# Interface edits in a minibinder against a family S51 peptidase

The target is a family S51 peptidase from Actinomycetota.

Target sequence: MNGTLALVGGEEFTEACSFDAALLQGVQEVLLLPAALAYENPGEVIERAQAYFATFGVSVRVLDVYRRAEAMEPLPGELASAAQMLYLTGGSPMHLRSVLKDTPLLDGMMGAWQAGATIAAAGEAASVLCSHMVDSRGGAFTIGLDLINTMTVIPRYNQWSPEKWHRTVDLAQQGLAVVGIDEATALIRSPEGVWSVEGEGSVHVFRDGSRAEISLLSAHLTL

Starting binder sequence: GAEEIRETIRQLLRENGDDELIDEFDEYFDHYDDEAAAREALKAVRQYIDGDMSLEELLEYLAPR

Predicted complex (target, then binder):
Amino acid sequence: MNGTLALVGGEEFTEACSFDAALLQGVQEVLLLPAALAYENPGEVIERAQAYFATFGVSVRVLDVYRRAEAMEPLPGELASAAQMLYLTGGSPMHLRSVLKDTPLLDGMMGAWQAGATIAAAGEAASVLCSHMVDSRGGAFTIGLDLINTMTVIPRYNQWSPEKWHRTVDLAQQGLAVVGIDEATALIRSPEGVWSVEGEGSVHVFRDGSRAEISLLSAHLTL
Amino acid sequence: GAEEIRETIRQLLRENGDDELIDEFDEYFDHYDDEAAAREALKAVRQYIDGDMSLEELLEYLAPR
Repeated sequence: MNGTLALVGGEEFTEACSFDAALLQGVQEVLLLPAALAYENPGEVIERAQAYFATFGVSVRVLDVYRRAEAMEPLPGELASAAQMLYLTGGSPMHLRSVLKDTPLLDGMMGAWQAGATIAAAGEAASVLCSHMVDSRGGAFTIGLDLINTMTVIPRYNQWSPEKWHRTVDLAQQGLAVVGIDEATALIRSPEGVWSVEGEGSVHVFRDGSRAEISLLSAHLTL
Repeated sequence: GAEEIRETIRQLLRENGDDELIDEFDEYFDHYDDEAAAREALKAVRQYIDGDMSLEELLEYLAPR
């Protein structure tokens, strides 16, 4: 019943992300949430996304939300609740969390996904969906949006030094899967709860300090 | 570069009346001295000044790892 969940490691809206062709099957419009880019250059990323999705014949509707006050208004949540596919860009994870936590927008997004919509979250947005959100500096966790409490995500894993991800892996509580996702790579959960890996790079799974396979990952997002 | 961004952070904090936070940021930059760290800290300062991040959240961000 729940839709597809796609956790993208980074380099979104580029030809390297070949897995998007399958995710976009039957999709006419992507609802794009660029909130994580509020203190960066969202216009450049938006233009790239629009050009990219146009190559699939898919239009982009930009959800013009960058501040928590905007996410608290009713309309963004109403638009999100009706979406076929929602795409959260990477950017500032702490800002994205602050914008979305306990808002009508987040409620609308979750409702759409529970009704069968696809959610794609790229880069830092993938981390933000977790209960345990990684710190890009390594070695610490903060509280995320609590959609996923069975794992935590290290985005852009190919850019992390071994020292950084070791600190994060070693700090993770017992039983929590630490999942590194390379850029141009997606960890995808089907509506049936089956995890798969697509793209140019790899997905790296750790639990209790040891490397593991993606088959370790729970079909359940929460326990 | 990194020092230009760090000086921007100090200026923003002074303009906002938060001169005492400058020492916290300077200590943070002693541990995280690259340009990427400065850019992330600048975003955190802007979120705090805009009211999208509380002082407590900012201090947690700056705390040693």

All structures and outcomes here are computed predictions, untested by experiment.

## The loops facing target R67 and R137

Given Y32→L/D52→E in round 1, the variant is expected to fall short of the parent sequence, here the starting design, in binding the target. Binder Y32 rests against target R137, while binder D52 forms a salt bridge with target R67 and touches H95 and S98. Glutamate keeps the charge but may reach too far, and leucine lacks a ring to lay against arginine. The variant cannot be placed reliably, so its contacts are unknown.

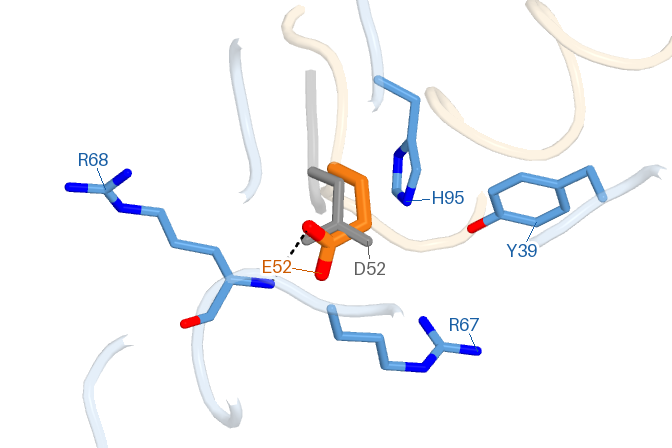
Binder D52→E, with the old side chain gray, the new one orange, and target Y39, R67, R68 and H95 blue. The close-ups each come from a single predicted structure, whose polar contacts are dashed; the description keeps to bonds found in a majority of the models.

For Y28→F/R65→H in round 2, the reading is a probable loss in predicted affinity. Binder Y28, on helix 2, hydrogen-bonds to target R137, and the binder's terminal R65 pairs with target D135. The edits remove a hydroxyl and most of a positive charge, but without a dependable pose neither can be singled out.

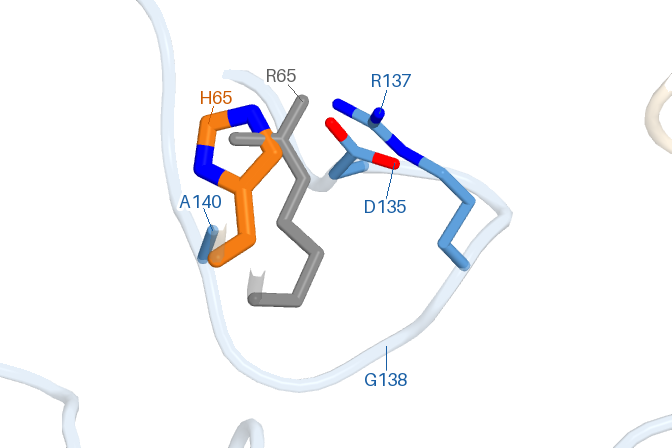
Binder R65→H beside target D135, R137, G138 and A140.

If the binder is given Y32→H/Q47→K, as in round 3, it is predicted to bind worse. Binder Q47, on helix 3, lies against target Y39 and H95 and hydrogen-bonds to S92. Lysine may be too long for this niche, and histidine offers target R137 a smaller ring. No clear binding mode emerges.

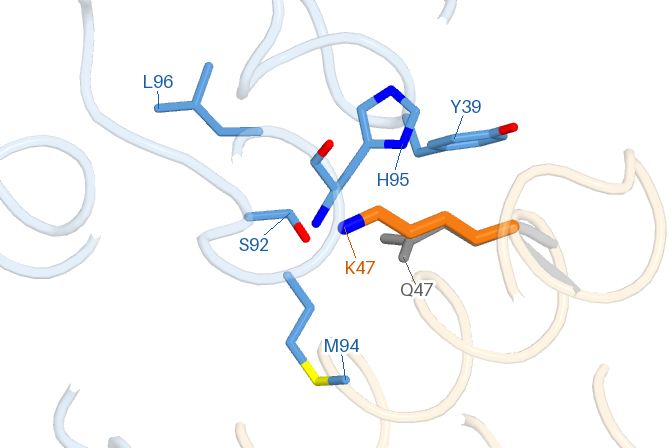
Binder Q47→K, laid onto the parent's pose, with target Y39, S92, M94, H95 and L96.

When R46→Q/Y61→I is introduced in round 4, predicted binding weakens. Binder R46 leans on target Y39, and binder Y61, on helix 4, spans target M94 and R137. Both replacements are shorter and plausibly cover less of these side chains, although the variant's placement is uncertain.

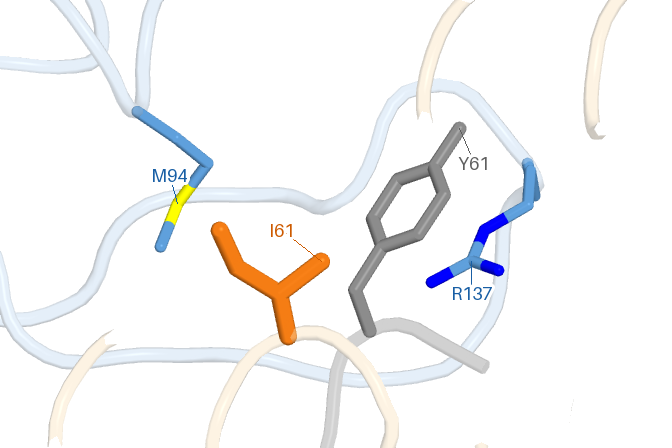
Binder Y61→I with target M94 and R137.

## Helix 3 around target Y39 and E40

Computationally, the binder carrying K43→H/R65→V in round 5 binds less favorably than the parent sequence. Binder K43 lies on target Y39 and forms a salt bridge with target E40, as binder R65 does with target D135. Valine and a mostly neutral histidine would give up these charge pairs, which may be why no convincing complex results.

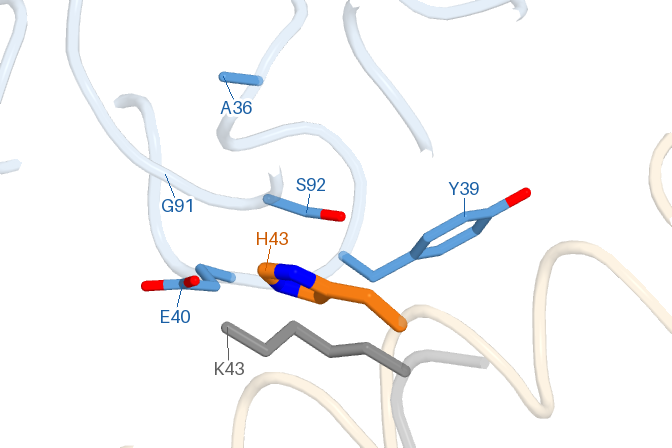
Binder K43→H among target A36, Y39, E40, G91 and S92.

Given K43→M/E57→S in round 6, the variant is expected to bind less well than the parent sequence. Methionine keeps a long chain but has no charge for target E40. Binder E57, on helix 4, only grazes target M94 and R97, so position 43 is the likelier cause, though the unsettled pose cannot confirm this.

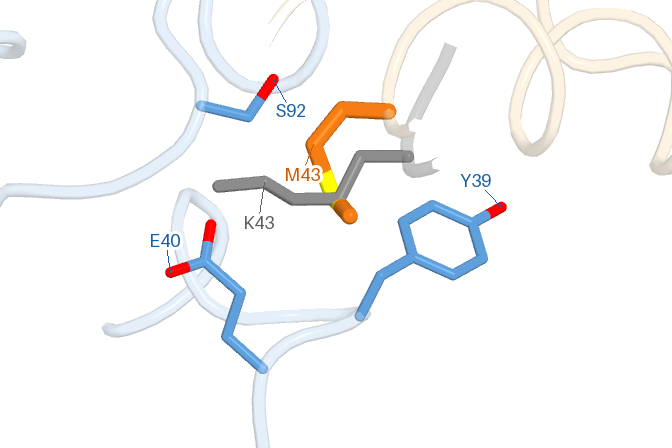
Binder K43→M with target Y39, E40 and S92.

Round 7, Y28→F/K43→E, reads as a probable drop in modelled affinity. An acid replaces the lysine paired with target E40, presumably turning attraction into repulsion, and the hydroxyl near target R137 is also removed. The variant has no trustworthy placement.

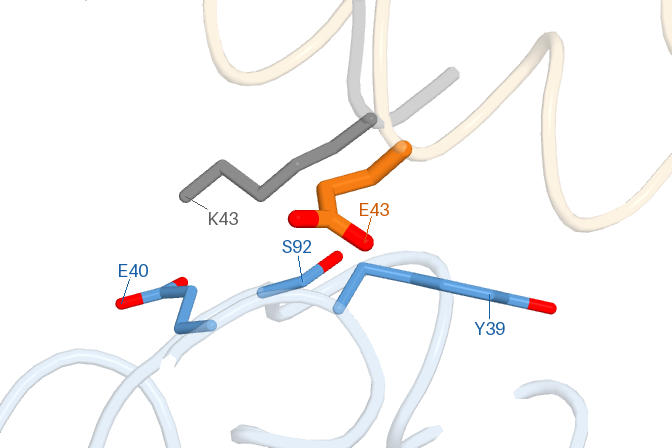
Binder K43→E with target Y39, E40 and S92.

If the binder receives D50→L/M53→S in round 8, it is predicted to bind worse. Binder D50 hydrogen-bonds to target Y39, and binder M53, in the following loop, meets target M94. Leucine's side chain cannot hydrogen-bond, and serine offers little nonpolar surface. Either could matter, and the new contacts are unresolved.

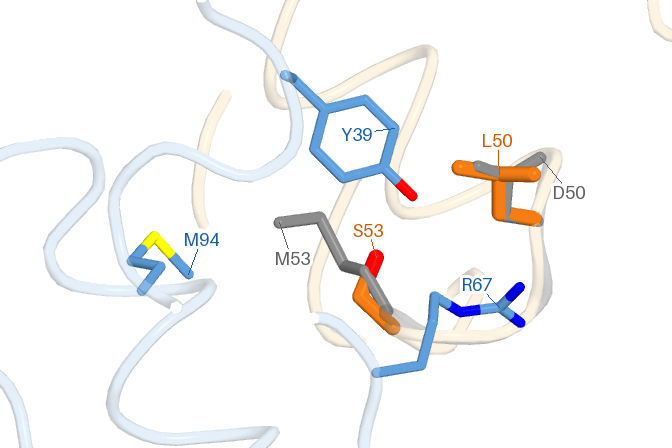
Binder D50→L/M53→S, laid onto the parent's pose, with target Y39, R67 and M94.

## The surfaces at target H95 and R137

When Y32→D/Q47→L enters the parent sequence in round 9, modelled binding is weakened. Aspartate could in principle pair with target R137, but it sacrifices the ring, while leucine brings a branched, nonpolar group toward target S92 and H95. No reliable pose shows how either is accommodated.

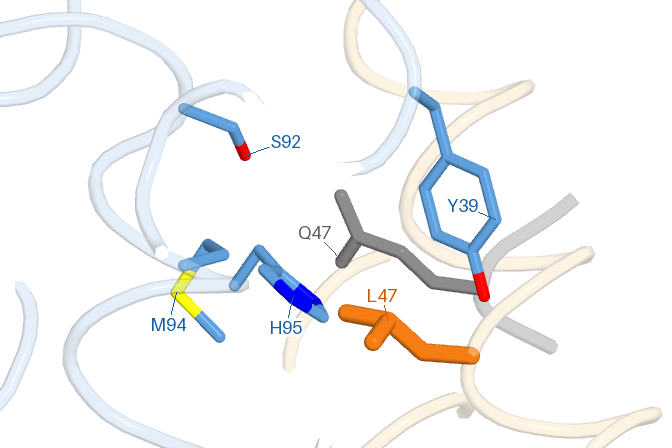
Binder Q47→L with target Y39, S92, M94 and H95.

In round 10, computed binding with Y32→F/R46→E compares unfavorably with the parent sequence. Phenylalanine keeps a ring for target R137 and loses only the hydroxyl. Glutamate shortens the side chain covering target Y39 and reverses its charge, which seems the harsher change, but the geometry remains undetermined.

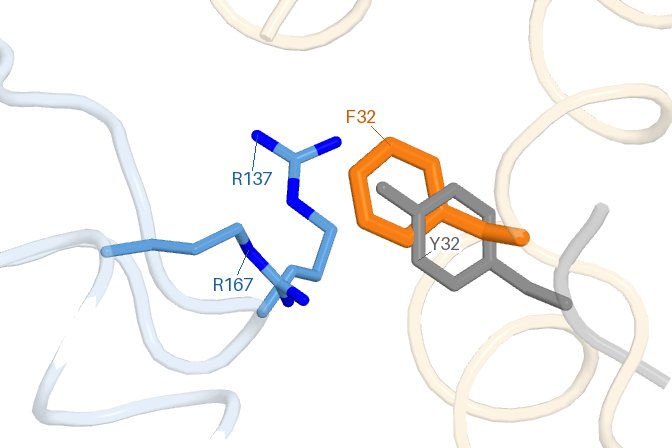
Binder Y32→F with target R137 and R167.

Given R46→F/Q47→F in round 11, the variant is expected to trail the parent sequence in binding. Both original residues touch target Y39, and added rings might stack there. The complex is poorly defined, however, perhaps because rigid, nonpolar bulk does not suit the space beside target S92 and H95.

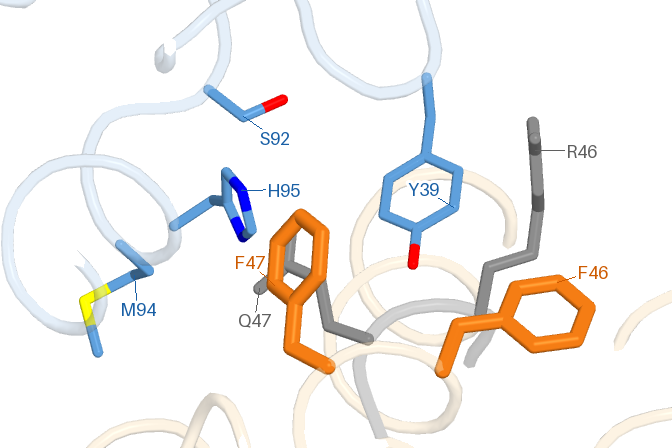
Binder R46→F/Q47→F with target Y39, S92, M94 and H95.

For Y28→F/D52→A in round 12, the prediction is a probable loss in affinity. Alanine cannot keep the salt bridge to target R67, nor phenylalanine the hydrogen bond to target R137, and no firm pose is found. As none of these edits is carried forward, the parent sequence is still the starting design.

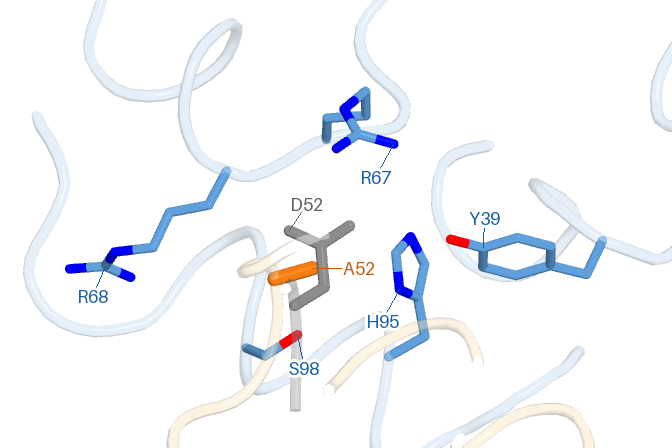
Binder D52→A with target Y39, R67, R68, H95 and S98.

If the binder is given K43→R/Q47→S in round 13, it is predicted to bind far better. Binder R43 still lies against target Y39 and E40 and now reaches S92, although the salt bridge is absent from this model. Binder S47 stays against target Y39 and H95, hydrogen-bonding to H95 where glutamine bonded to S92.

Elsewhere, the binder's own E40 gains a hydrogen bond to target S136 while approaching the like-charged D135. Binder D52 gains contact with target R68, and binder R65 leaves target A140. A small serine may let helix 3 settle more snugly while arginine covers the space beside it, but their contributions are not separated. Both edits are carried forward.

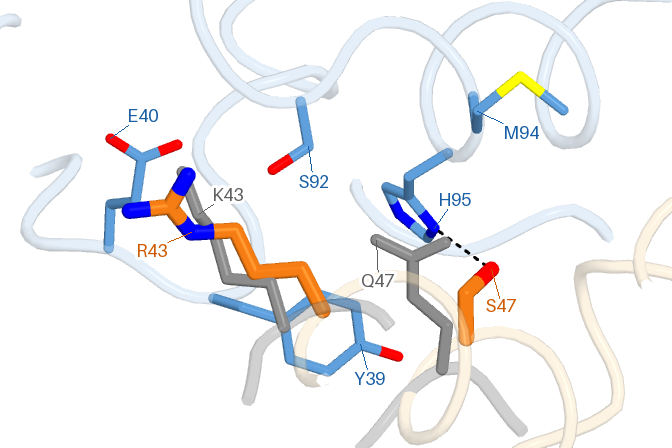
Binder K43→R/Q47→S with target Y39, E40, S92, M94 and H95.

When Y28→F/D34→E is introduced into this new parent sequence in round 14, predicted binding improves. Binder Y28 now touches target R137 without a hydrogen bond, so its hydroxyl may be dispensable, and F28 keeps that packing. Binder D34, in a loop, has no steady partner, whereas the longer E34 forms a salt bridge with target K164.

Binder E40 also trades target D135 and S136 for a hydrogen bond to S92, and binder A36 gains a backbone hydrogen bond with target S136. The added charge pair and eased repulsion plausibly explain the gain, though neither edit is tested alone. Both are kept.

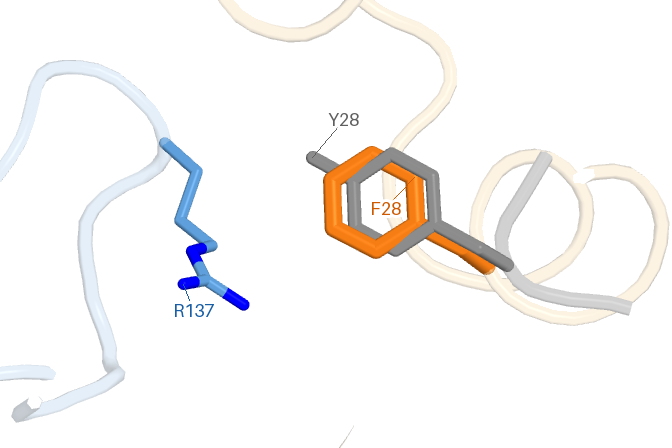
Binder Y28→F with target R137.

Computationally, the binder carrying D18→K/M53→L in round 15 binds comparably to the parent sequence. Binder position 18, in a loop, makes no lasting target contact with either charge, and L53 meets target M94 as methionine does, suggesting that either nonpolar side chain serves. Other contacts shift both ways: binder Y61 gains packing against target D135, for example, while binder E57 loses a hydrogen bond to target S98. The edits are not kept.

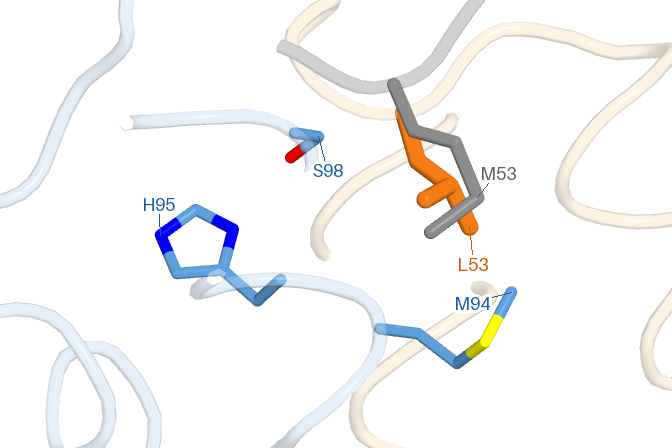
Binder M53→L with target M94, H95 and S98.

## The whole interface

The best design is that of round 14, carrying Y28→F/D34→E/K43→R/Q47→S, and it is predicted to bind far better than the start.

Final binder sequence: GAEEIRETIRQLLRENGDDELIDEFDEFFDHYDEEAAAREALRAVRSYIDGDMSLEELLEYLAPR

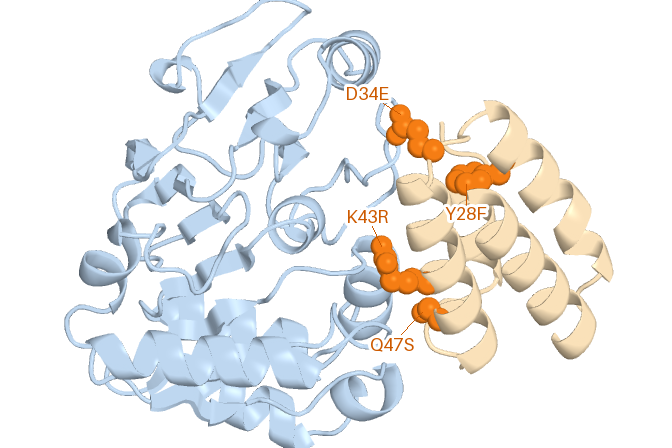
The final complex, with the target pale blue, the binder pale orange, and side chains that differ from the start as orange spheres.

The predictions favor a binder whose helix 3 lies along target Y39 and S92 to H95. There they prefer arginine at binder position 43, which pairs with target E40 in the final model, together with a small, polar serine at 47. Binder R46 and D50 engage target Y39, and binder E40 hydrogen-bonds to target S92 and the M94 backbone.

Around this center, binder acids meet target bases: E34 with K164, D52 with R67, and E57 and E60 with R97. Aromatic rings at binder positions 28, 32 and 61 surround target R137, and methionine or leucine at binder position 53 covers target M94.

The predictions disfavor binders with neutral or acidic residues at 43, with lysine or large nonpolar residues at 47, or with replacements for Y32, R46, D50, D52, Y61 or R65. Because every edit is tested as part of a pair, these preferences for single positions remain inferences.